Substitutions in a nanobody designed against the phosphoesterase HXTX

Target, phosphoesterase HXTX from Natranaerobiales (possibly a single domain): MSMENKLFLVAIPRGRLLSVASSIQRKLNEIFDIYDEKLPPLHVTIDHLTINNQDEYDKAVQIIENICHSKPPFNLQVNGFSFFGPPHKSINLYVEKTTQLQDLSLEIHEALEQEGLSSRPIYNEWEYHISLINTTFALREWSETEFTKAKELVKEWNVNMSCKVEWLELWKPKFQPHLEIEEFFTLGKGEN

Starting nanobody (VHH), numbered sequentially rather than by an antibody scheme: QVQLVESGGGLVQPGGSLRLSCAASRSIFDFFSTGWYRQAPGKERESVASHNPRGITNYADSVKGRFTISRDNAKNTVYLQMNSLKPEDTAVYYCTTEGESGQVASWGQGTQVTVSS

Modelled complex:
């Protein structure tokens, strides 16, 4: 079947960061009931891909694999919360734009864009984050009152921690909460 | 890389109607949220209406009941039907796509809507 595929290239929070982020996500959804019973997997988006056929898929995978092999593992640094407004309000953990994260993301983006495979938005305005509650794929939106309460609630929590990212994953999103993991890309193979 | 081209703006009297169209250069509806922002002179851009991939529509309070967002998947086109227009609806209207909340992936060039009192 010929289909347009939208793929996410992501880094995955791990360890204590994953535990804390999952706990906050679960608590917010218990209070506000934005998602149905399944919570979306936590991640940091590195790039979005639009793939129209197998040749484009194979090219994208090769580009990402080559770049990842040349880059070392890095720390994913979270520092507090961030919020996106209408039309799809979200509560997020703020991910710092460190040099290592930015360099990896930029190199991948530019290589994919040169081949017409990246569909990530305006690069210089991209904010890295871990969405805890994001309504782009939800069945309802926050009311203004709910969103205000959620923002005040999370200010009582102090999240400042990191984890090591040693690989990236390529996800095929689905409307049900499950994502299909298409590829894994190990970092740190760039020995000379 | 998605290009968006708006049309349908113009001058209309209060109480009138306009229909805005936004043609996309490629298929966008299965994954992108699509929508309309507007920017009045001297004001920040604001979201007016959106249509997320799950089929949920959202509207700014100021336009609920008057504006309707819709789409035609076969034509890769998003519409905004604007009824009961008011002078405060005067703005440049932009078609948008978003892959994640708050981070617009593509903007159109904008189309002017003027509601003269």
């Amino acid at each position: 079947m010929s289909m347009e595929n939208k793929l996410f290239l992501v880094a995955i929070p791990r360890g204590r960061l994953l535990s804390v982020a999952s706990s906050i996500q679960r608590k917010l959804n218990e209070i506000f009931d934005i998602y149905d019973e399944k919570l979306p997997p936590l991640h940091v988006t590195i790039d979005h891909l639009t793939i129209n056929n197998q040749d484009e898929y194979d090219k994208a995978v090769q580009i990402i694999e080559n770049i990842c092999h040349s880059k070392p593992p890095f720390n994913l640094q979270v520092n507090g919360f961030s919020f996106f407004g209408p039309p799809h309000k979200s509560i997020n953990l703020y991910v710092e734009k460190t040099t290592q994260l930015q360099d990896l993301s930029l190199e991948i983006h530019e290589a994919l864009e040169q081949e017409g495979l990246s569909s990530r938005p305006i690069y210089n305005e991209w904010e890295y984050h871990i969405s805890l509650i994001n309504t782009t794929f939800a069945l309802r939106e926050w009311s203004e009152t709910e969103f205000t309460k959620a923002k005040e609630l999370v200010k009582e929590w102090n999240v400042n921690m990191s984890c090591k990212v040693e690989w990236l994953e390529l996800w095929k999103p689905k409307f049900q909460p499950h994502l299909e993991i298409e590829e894994f890309f190990t970092l740190g193979k760039g020995e000379n | 890389q998605v290009q968006l081209v708006e049309s349908g703006g113009g001058l209309v009297q209060p109480g009138g109607s306009l229909r805005l169209s936004c043609a996309a250069s490629r298929s966008i509806f299965d994954f992108f949220s699509t929508g309309w922002y507007r920017q009045a002179p001297g004001k920040e851009r604001e979201s007016v209406a959106s249509h997320n991939p799950r089929g949920i529509t959202n509207y700014a309070d100021s336009v609920k009941g008057r504006f309707t967002i819709s789409r035609d998947n076969a034509k890769n086109t998003v519409y905004l039907q604007m009824n009961s227009l008011k002078p405060e609806d005067t703005a440049v209207y932009y078609c948008t796509t978003e892959g994640e909340s708050g981070q617009v992936a593509s903007w159109g060039q904008g189309t002017q809507v003027t509601v003269s009192s």

At the starting site, CDR1 lay against target K6, T50, H88 and P173, and CDR2 mainly against target T135–E141 and F175. CDR3 reached target T45, F84, P87, W126 and E127, while framework residues met target P86 and P87. All structures, and all gains or losses in binding, were computed rather than measured. Residues belong to the binder unless marked as the target's.

1. The first step combined F32→Y in CDR1 with E100→L in CDR3. F32 had packed against target K6, and E100 had hydrogen-bonded to target T45. Relative to the current lead, still the starting design, the variant was predicted to bind far worse. It could not be placed reliably on the target. Leucine cannot replace the glutamate's hydrogen bond, but the added hydroxyl at position 32 may also have mattered.

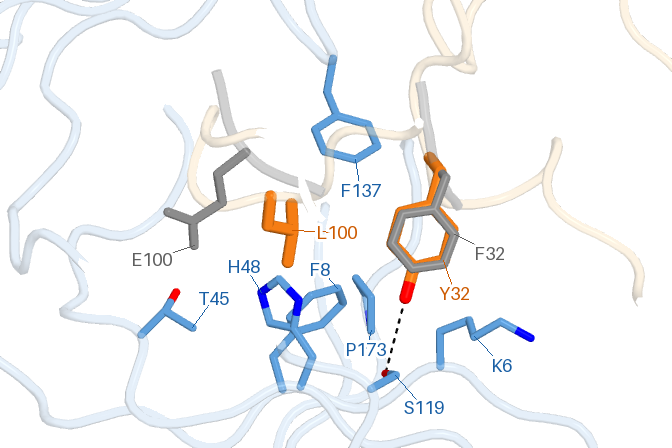
E100→L and F32→Y near target K6, T45 and H48, with old side chains gray, new ones orange and target residues blue. Each close-up shows one of several predicted models, with close polar atoms joined by dashes; a bond that most other predictions lack is treated as absent in the text.

2. D30→T and S101→G changed residues at the edge of contact, D30 with target F175 and S101 with target F84, S90 and N134. The binder with both roughly matched the current lead in predicted binding and was not kept. The new residues also only grazed the target, suggesting that neither original side chain contributed much in this pose.

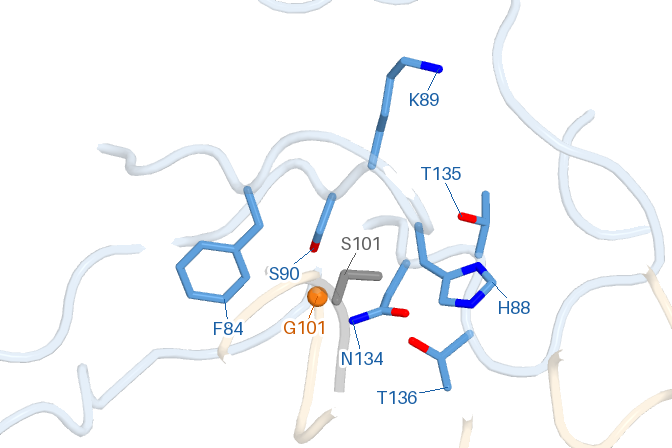
S101→G near target F84, S90 and N134.

3. D30→I, F31→H and T34→S were made together in CDR1. D30 had skimmed target F175, F31 had packed against target K6 and P173, and T34 had no persistent contact. The predicted effect was a large reduction in binding, and no dependable pose emerged. A polar histidine may have suited the largely nonpolar contact at position 31 poorly, although the three substitutions were not separated.

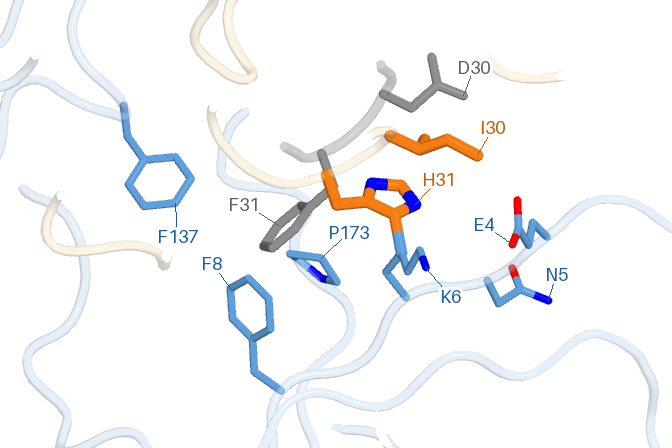
F31→H and D30→I near target E4, K6 and P173.

4. This step combined R26→N, F32→M and N52→G. R26 had rested on target T50 and F32 on target K6, while N52 in CDR2 had hydrogen-bonded to the backbone of target T135, T136 and A138. The complex was predicted to form much less readily, and its geometry was uncertain. Glycine removed those side-chain bonds without leaving any bulk in their place, one of several possible causes.

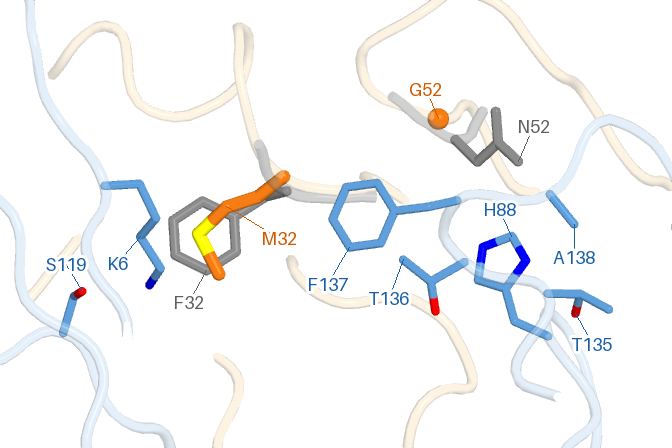
N52→G and F32→M, laid onto the earlier design's pose, near target K6, T135, T136 and A138.

5. R26→T and S27→H altered the start of CDR1, where R26 had packed against target T50 and S27 had brushed target E4. For predicted binding, the pair was detrimental. The model gave no trustworthy placement, so contacts could not explain the loss.

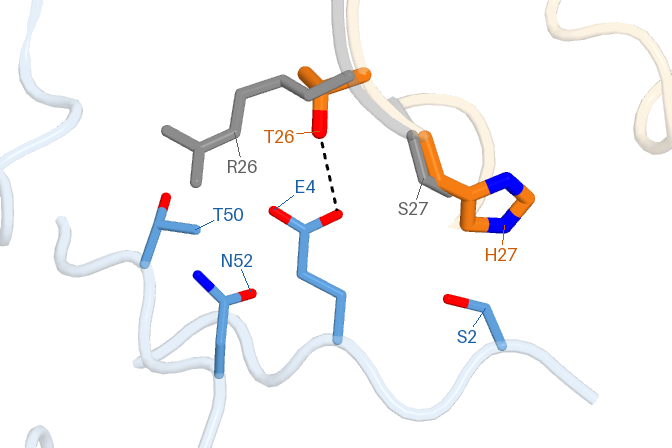
R26→T and S27→H near target E4 and T50.

6. F31→I, N52→T and G99→N changed one residue in each CDR. F31 had lain against target K6 and P173, N52 had bonded to the target backbone at T135, T136 and A138, and G99 had scarcely reached target H48 and T136. Relative to the current lead, the variant was predicted to bind far better, and it became the new lead. I31 retained target K6, T52 packed against target H88, and N99 packed against target W126. New hydrogen bonds joined Q1, R26 and S27 to target E113, S118 and K6, respectively. The binder appeared to have reseated itself, making the N52 bonds dispensable, but no single substitution could be credited.

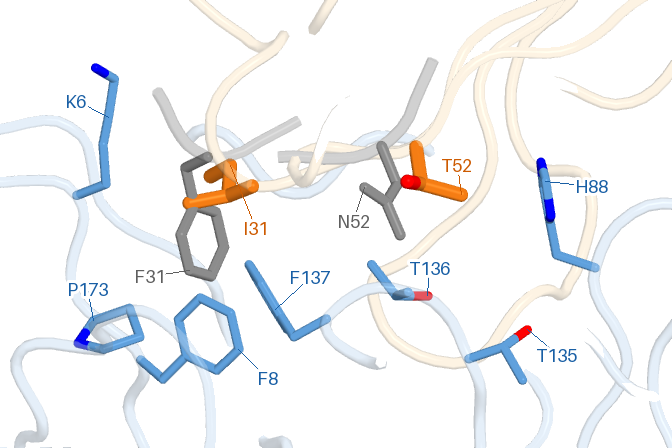
F31→I and N52→T near target K6, F8, H88 and T136.

7. S101→D was made alone. In the current lead, the serine packed against target F84 and H129 and hydrogen-bonded to target H129 and, through its backbone, target S90. The binder with aspartate was predicted to underperform the lead by a wide margin. D101 kept both bonds and added one to target N134, but no longer packed against target F84, and A105 and S106 lost their contacts with target I122 and P121. Since glycine had been tolerated earlier, the likely problem was fitting a larger, charged group into a confined space.

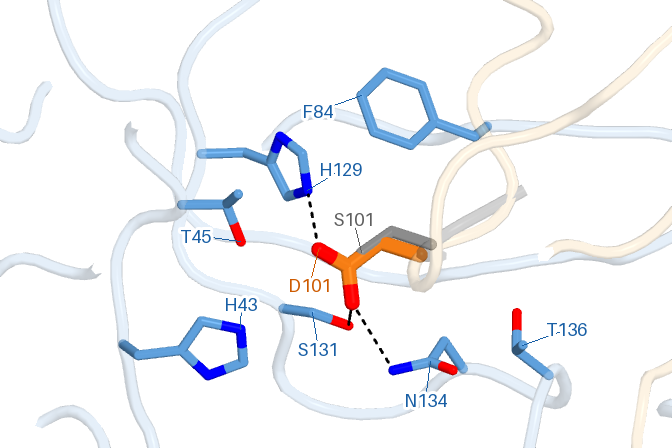
S101→D near target F84, H129, S131 and N134.

8. R26→Q was paired with N99→H. R26 had hydrogen-bonded to the backbone of target S118, and N99 had packed against target W126. The calculation indicated a large drop in binding. H99 spread across target H48, P121 and W126, and Q26 bonded to target K6, while K6 lost its hydrogen bond with S27 and its salt bridge with D30. The disturbed CDR1 contacts may have outweighed the added packing, though either substitution could have been responsible.

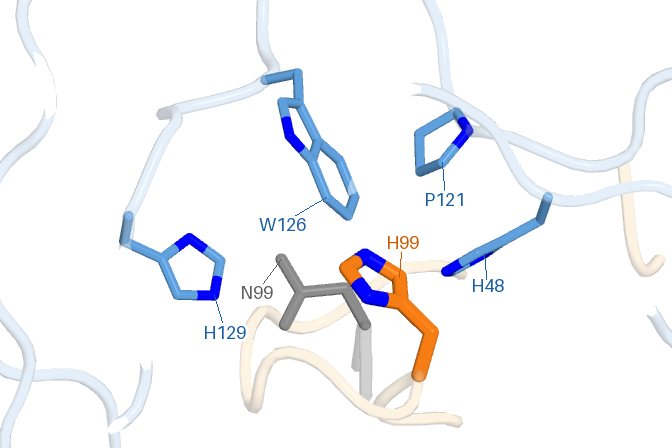
N99→H near target H48, P121 and W126.

9. F32→L replaced a ring that now packed against target H48 and P121. The complex was predicted to form about as readily as before, and the current lead was retained. Leucine touched the same residues, suggesting that nonpolar bulk was sufficient here without aromaticity.

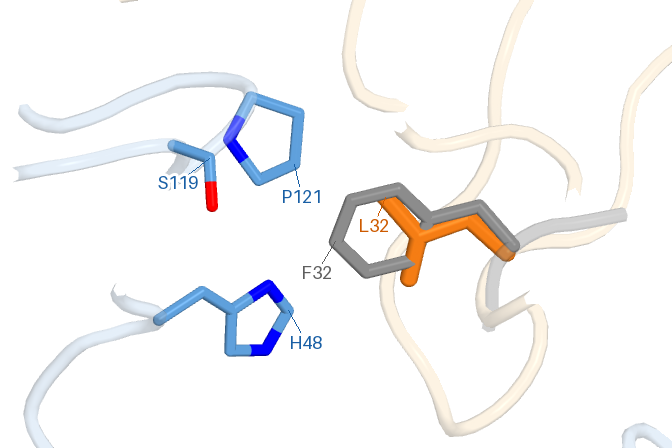
F32→L near target H48, S119 and P121.

10. F32→L was next combined with S50→T and G102→N. F32 had contacted target H48 and P121, S50 had packed against target P87 and H88 and bonded to the latter, and G102 had lightly touched target F84, G85, H88 and T136. For predicted binding, the combination was strongly detrimental. L32 kept only target P121, and T50 preserved the serine's contacts. N102 gained bonds to target K89, T135 and T136, but Q103, A105 and S106 lost contacts with target E125, I122 and P121. Because F32→L alone had been neutral, added bulk at position 50 or 102 was the likelier cause.

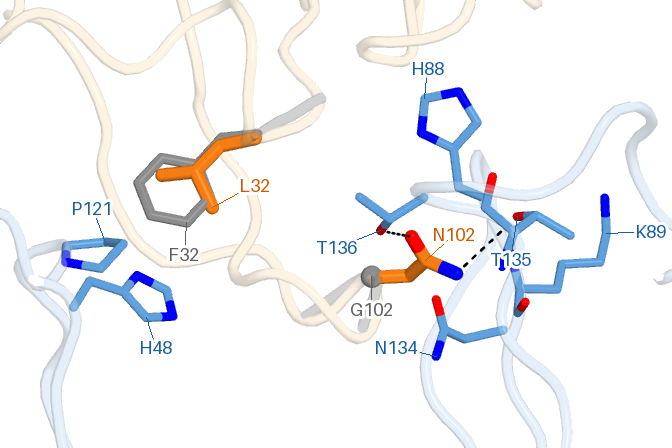
G102→N and F32→L near target H48, H88, K89, P121 and T136.

11. H51→S and P53→T both fell in CDR2. H51 had made only glancing contact with target H88, whereas P53 had packed against target T136 and F137. Relative to the current lead, the pair was expected to bind far worse. S51 remained marginal, T53 only grazed target T136, and R54 lost its packing against target F175. Proline's rigid, nonpolar ring may have held the loop against this aromatic patch, although H51 could also have supported the loop's shape.

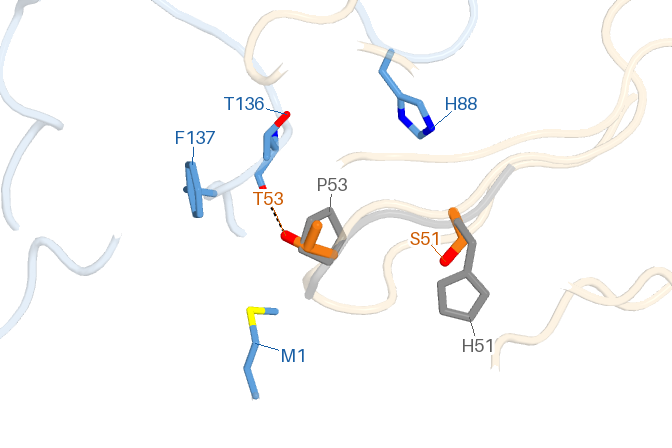
P53→T and H51→S near target H88, T136 and F137.

12. S50→G was paired with A105→D. S50 had packed against target P87 and H88, with a hydrogen bond to H88, and A105 had packed against target P121 and I122. The binder with both was predicted to outbind the current lead and replaced it. G50 hardly touched the target, and D105 kept only target P121. F32 gained packing against target F8, and S33 against target H88, while the bonds that Q1, R26 and S27 had acquired in step 6 were lost. Removing the serine side chain may have let the target's H88 loop settle differently, but neither substitution was tested alone.

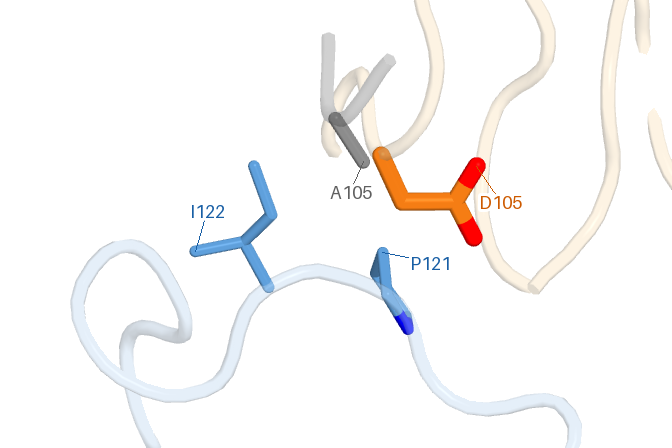
A105→D near target P121 and I122.

13. D30→I was then made alone, at a CDR1 residue only faintly in contact with target F137. The predicted effect was reduced binding. I30 packed against target M3, near the N-terminus, which did not explain the loss. Threonine had been tolerated in step 2, so this position may prefer a small or polar side chain.

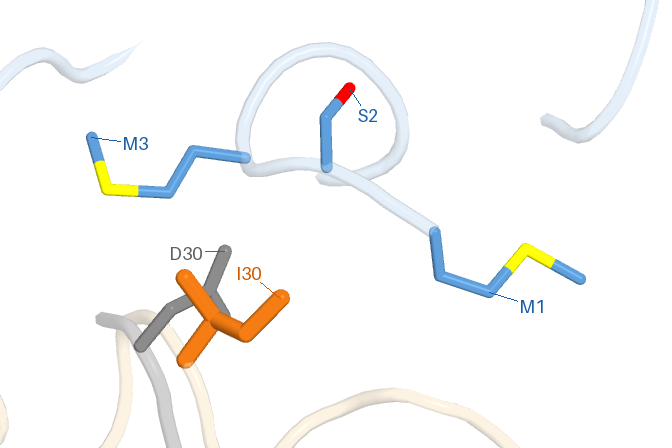
D30→I near target M1, S2 and M3.

14. E98→Y replaced a CDR3 glutamate that packed against and hydrogen-bonded to target H88. The complex was predicted to form more readily, and the variant became the current lead. Y98 packed against both target P87 and H88. The backbone hydrogen bond to target H88 now came from T34 instead of H51, and N58 gained packing against target P87. Aromatic rings pack well against proline and histidine, which probably more than repaid the lost glutamate bond.

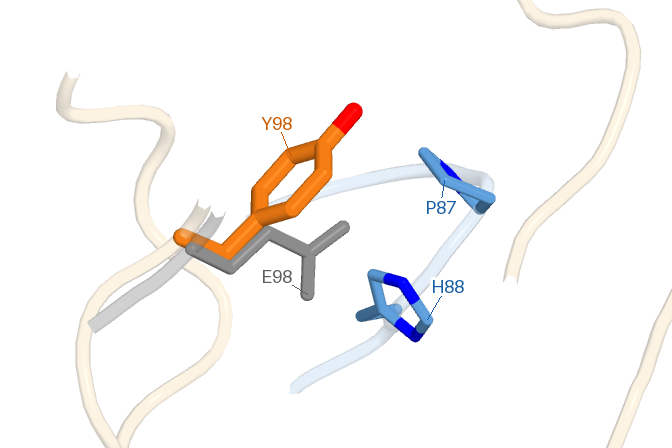
E98→Y near target P87 and H88.

15. D105→Y changed a CDR3 residue that rested on target P121. For predicted binding, the substitution was roughly neutral, and it was not kept. Y105 hydrogen-bonded to target H48 and packed against target H48, R120, P121 and W126, while Q103 shifted its bond from the backbone of target E125 to that of E127. The contacts did not explain why this broader footprint brought no benefit.

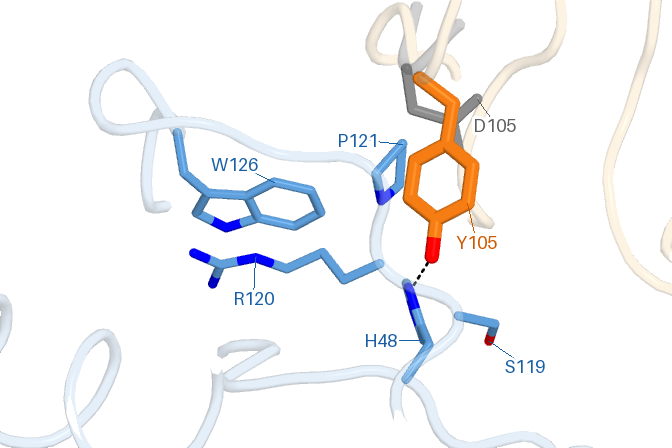
D105→Y near target H48, R120, P121 and W126.

16. R54→Y was combined with G102→N. R54 in CDR2 had bonded to the backbone of target F137 and packed against target F137 and F175, while G102 had skimmed target F84, H88 and T136. Relative to the current lead, the variant was predicted to bind worse and was set aside. Y54 kept only the packing against target F137, and P53 also lost target F175. N102 again bonded to target T135 and T136. Losing arginine's reach and hydrogen bond was a plausible cause, but G102→N had also accompanied the loss in step 10.

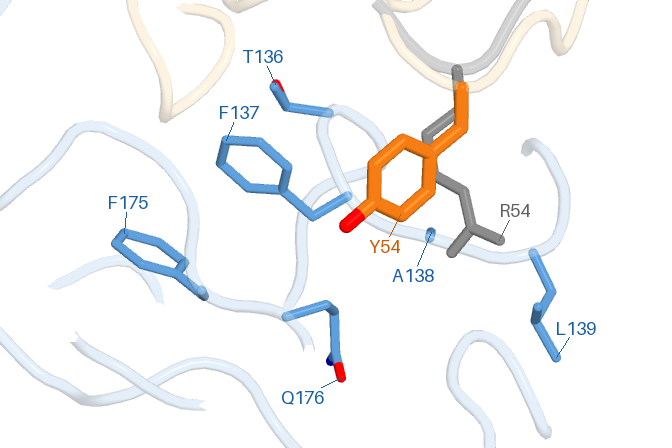
R54→Y near target F137, L139 and F175.

The best design overall came from step 14 and carried F31→I, S50→G, N52→T, E98→Y, G99→N and A105→D. It was predicted to bind far better than the starting nanobody, with a confidently modelled interface.

Final sequence: QVQLVESGGGLVQPGGSLRLSCAASRSIFDIFSTGWYRQAPGKERESVAGHTPRGITNYADSVKGRFTISRDNAKNTVYLQMNSLKPEDTAVYYCTTYNESGQVDSWGQGTQVTVSS

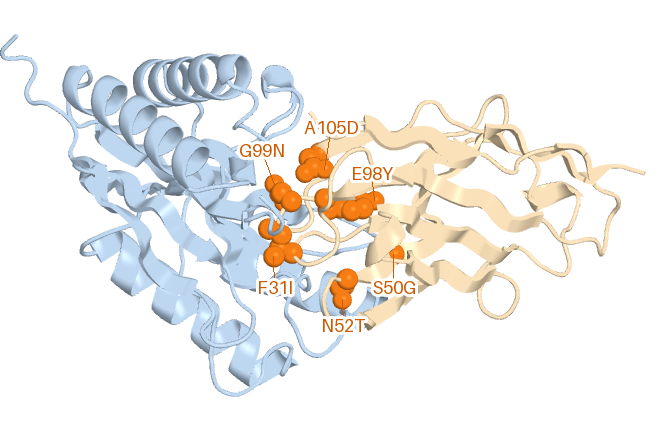
The whole final complex, with the target pale blue, the binder pale orange and side chains differing from the start as orange spheres.

Taken together, the predictions favored nonpolar packing around a polar center. The target's P86–H88 loop favored an aromatic residue at position 98, the only gain traced to a single substitution, with support from Y37 and N58. I31 covered target K6, F8, F137 and P173, and position 32 had accepted either phenylalanine or leucine. P53 and R54 covered target F137 and F175, and variants replacing either fared worse, though always with a second substitution. In the center, E100 hydrogen-bonded to target H43, T45 and H48, a small, uncharged S101 bonded to target S90 and H129, and N99 lay against target W126.

The predictions argued against aspartate at position 101 and isoleucine at position 30. Less certainly, they favored leaving R26 in place and having glycine at positions 50 and 102. Additional contacts were not enough in themselves: at positions 99, 101, 102 and 105, new bonds or broader packing appeared in variants predicted to bind no better, and often much worse.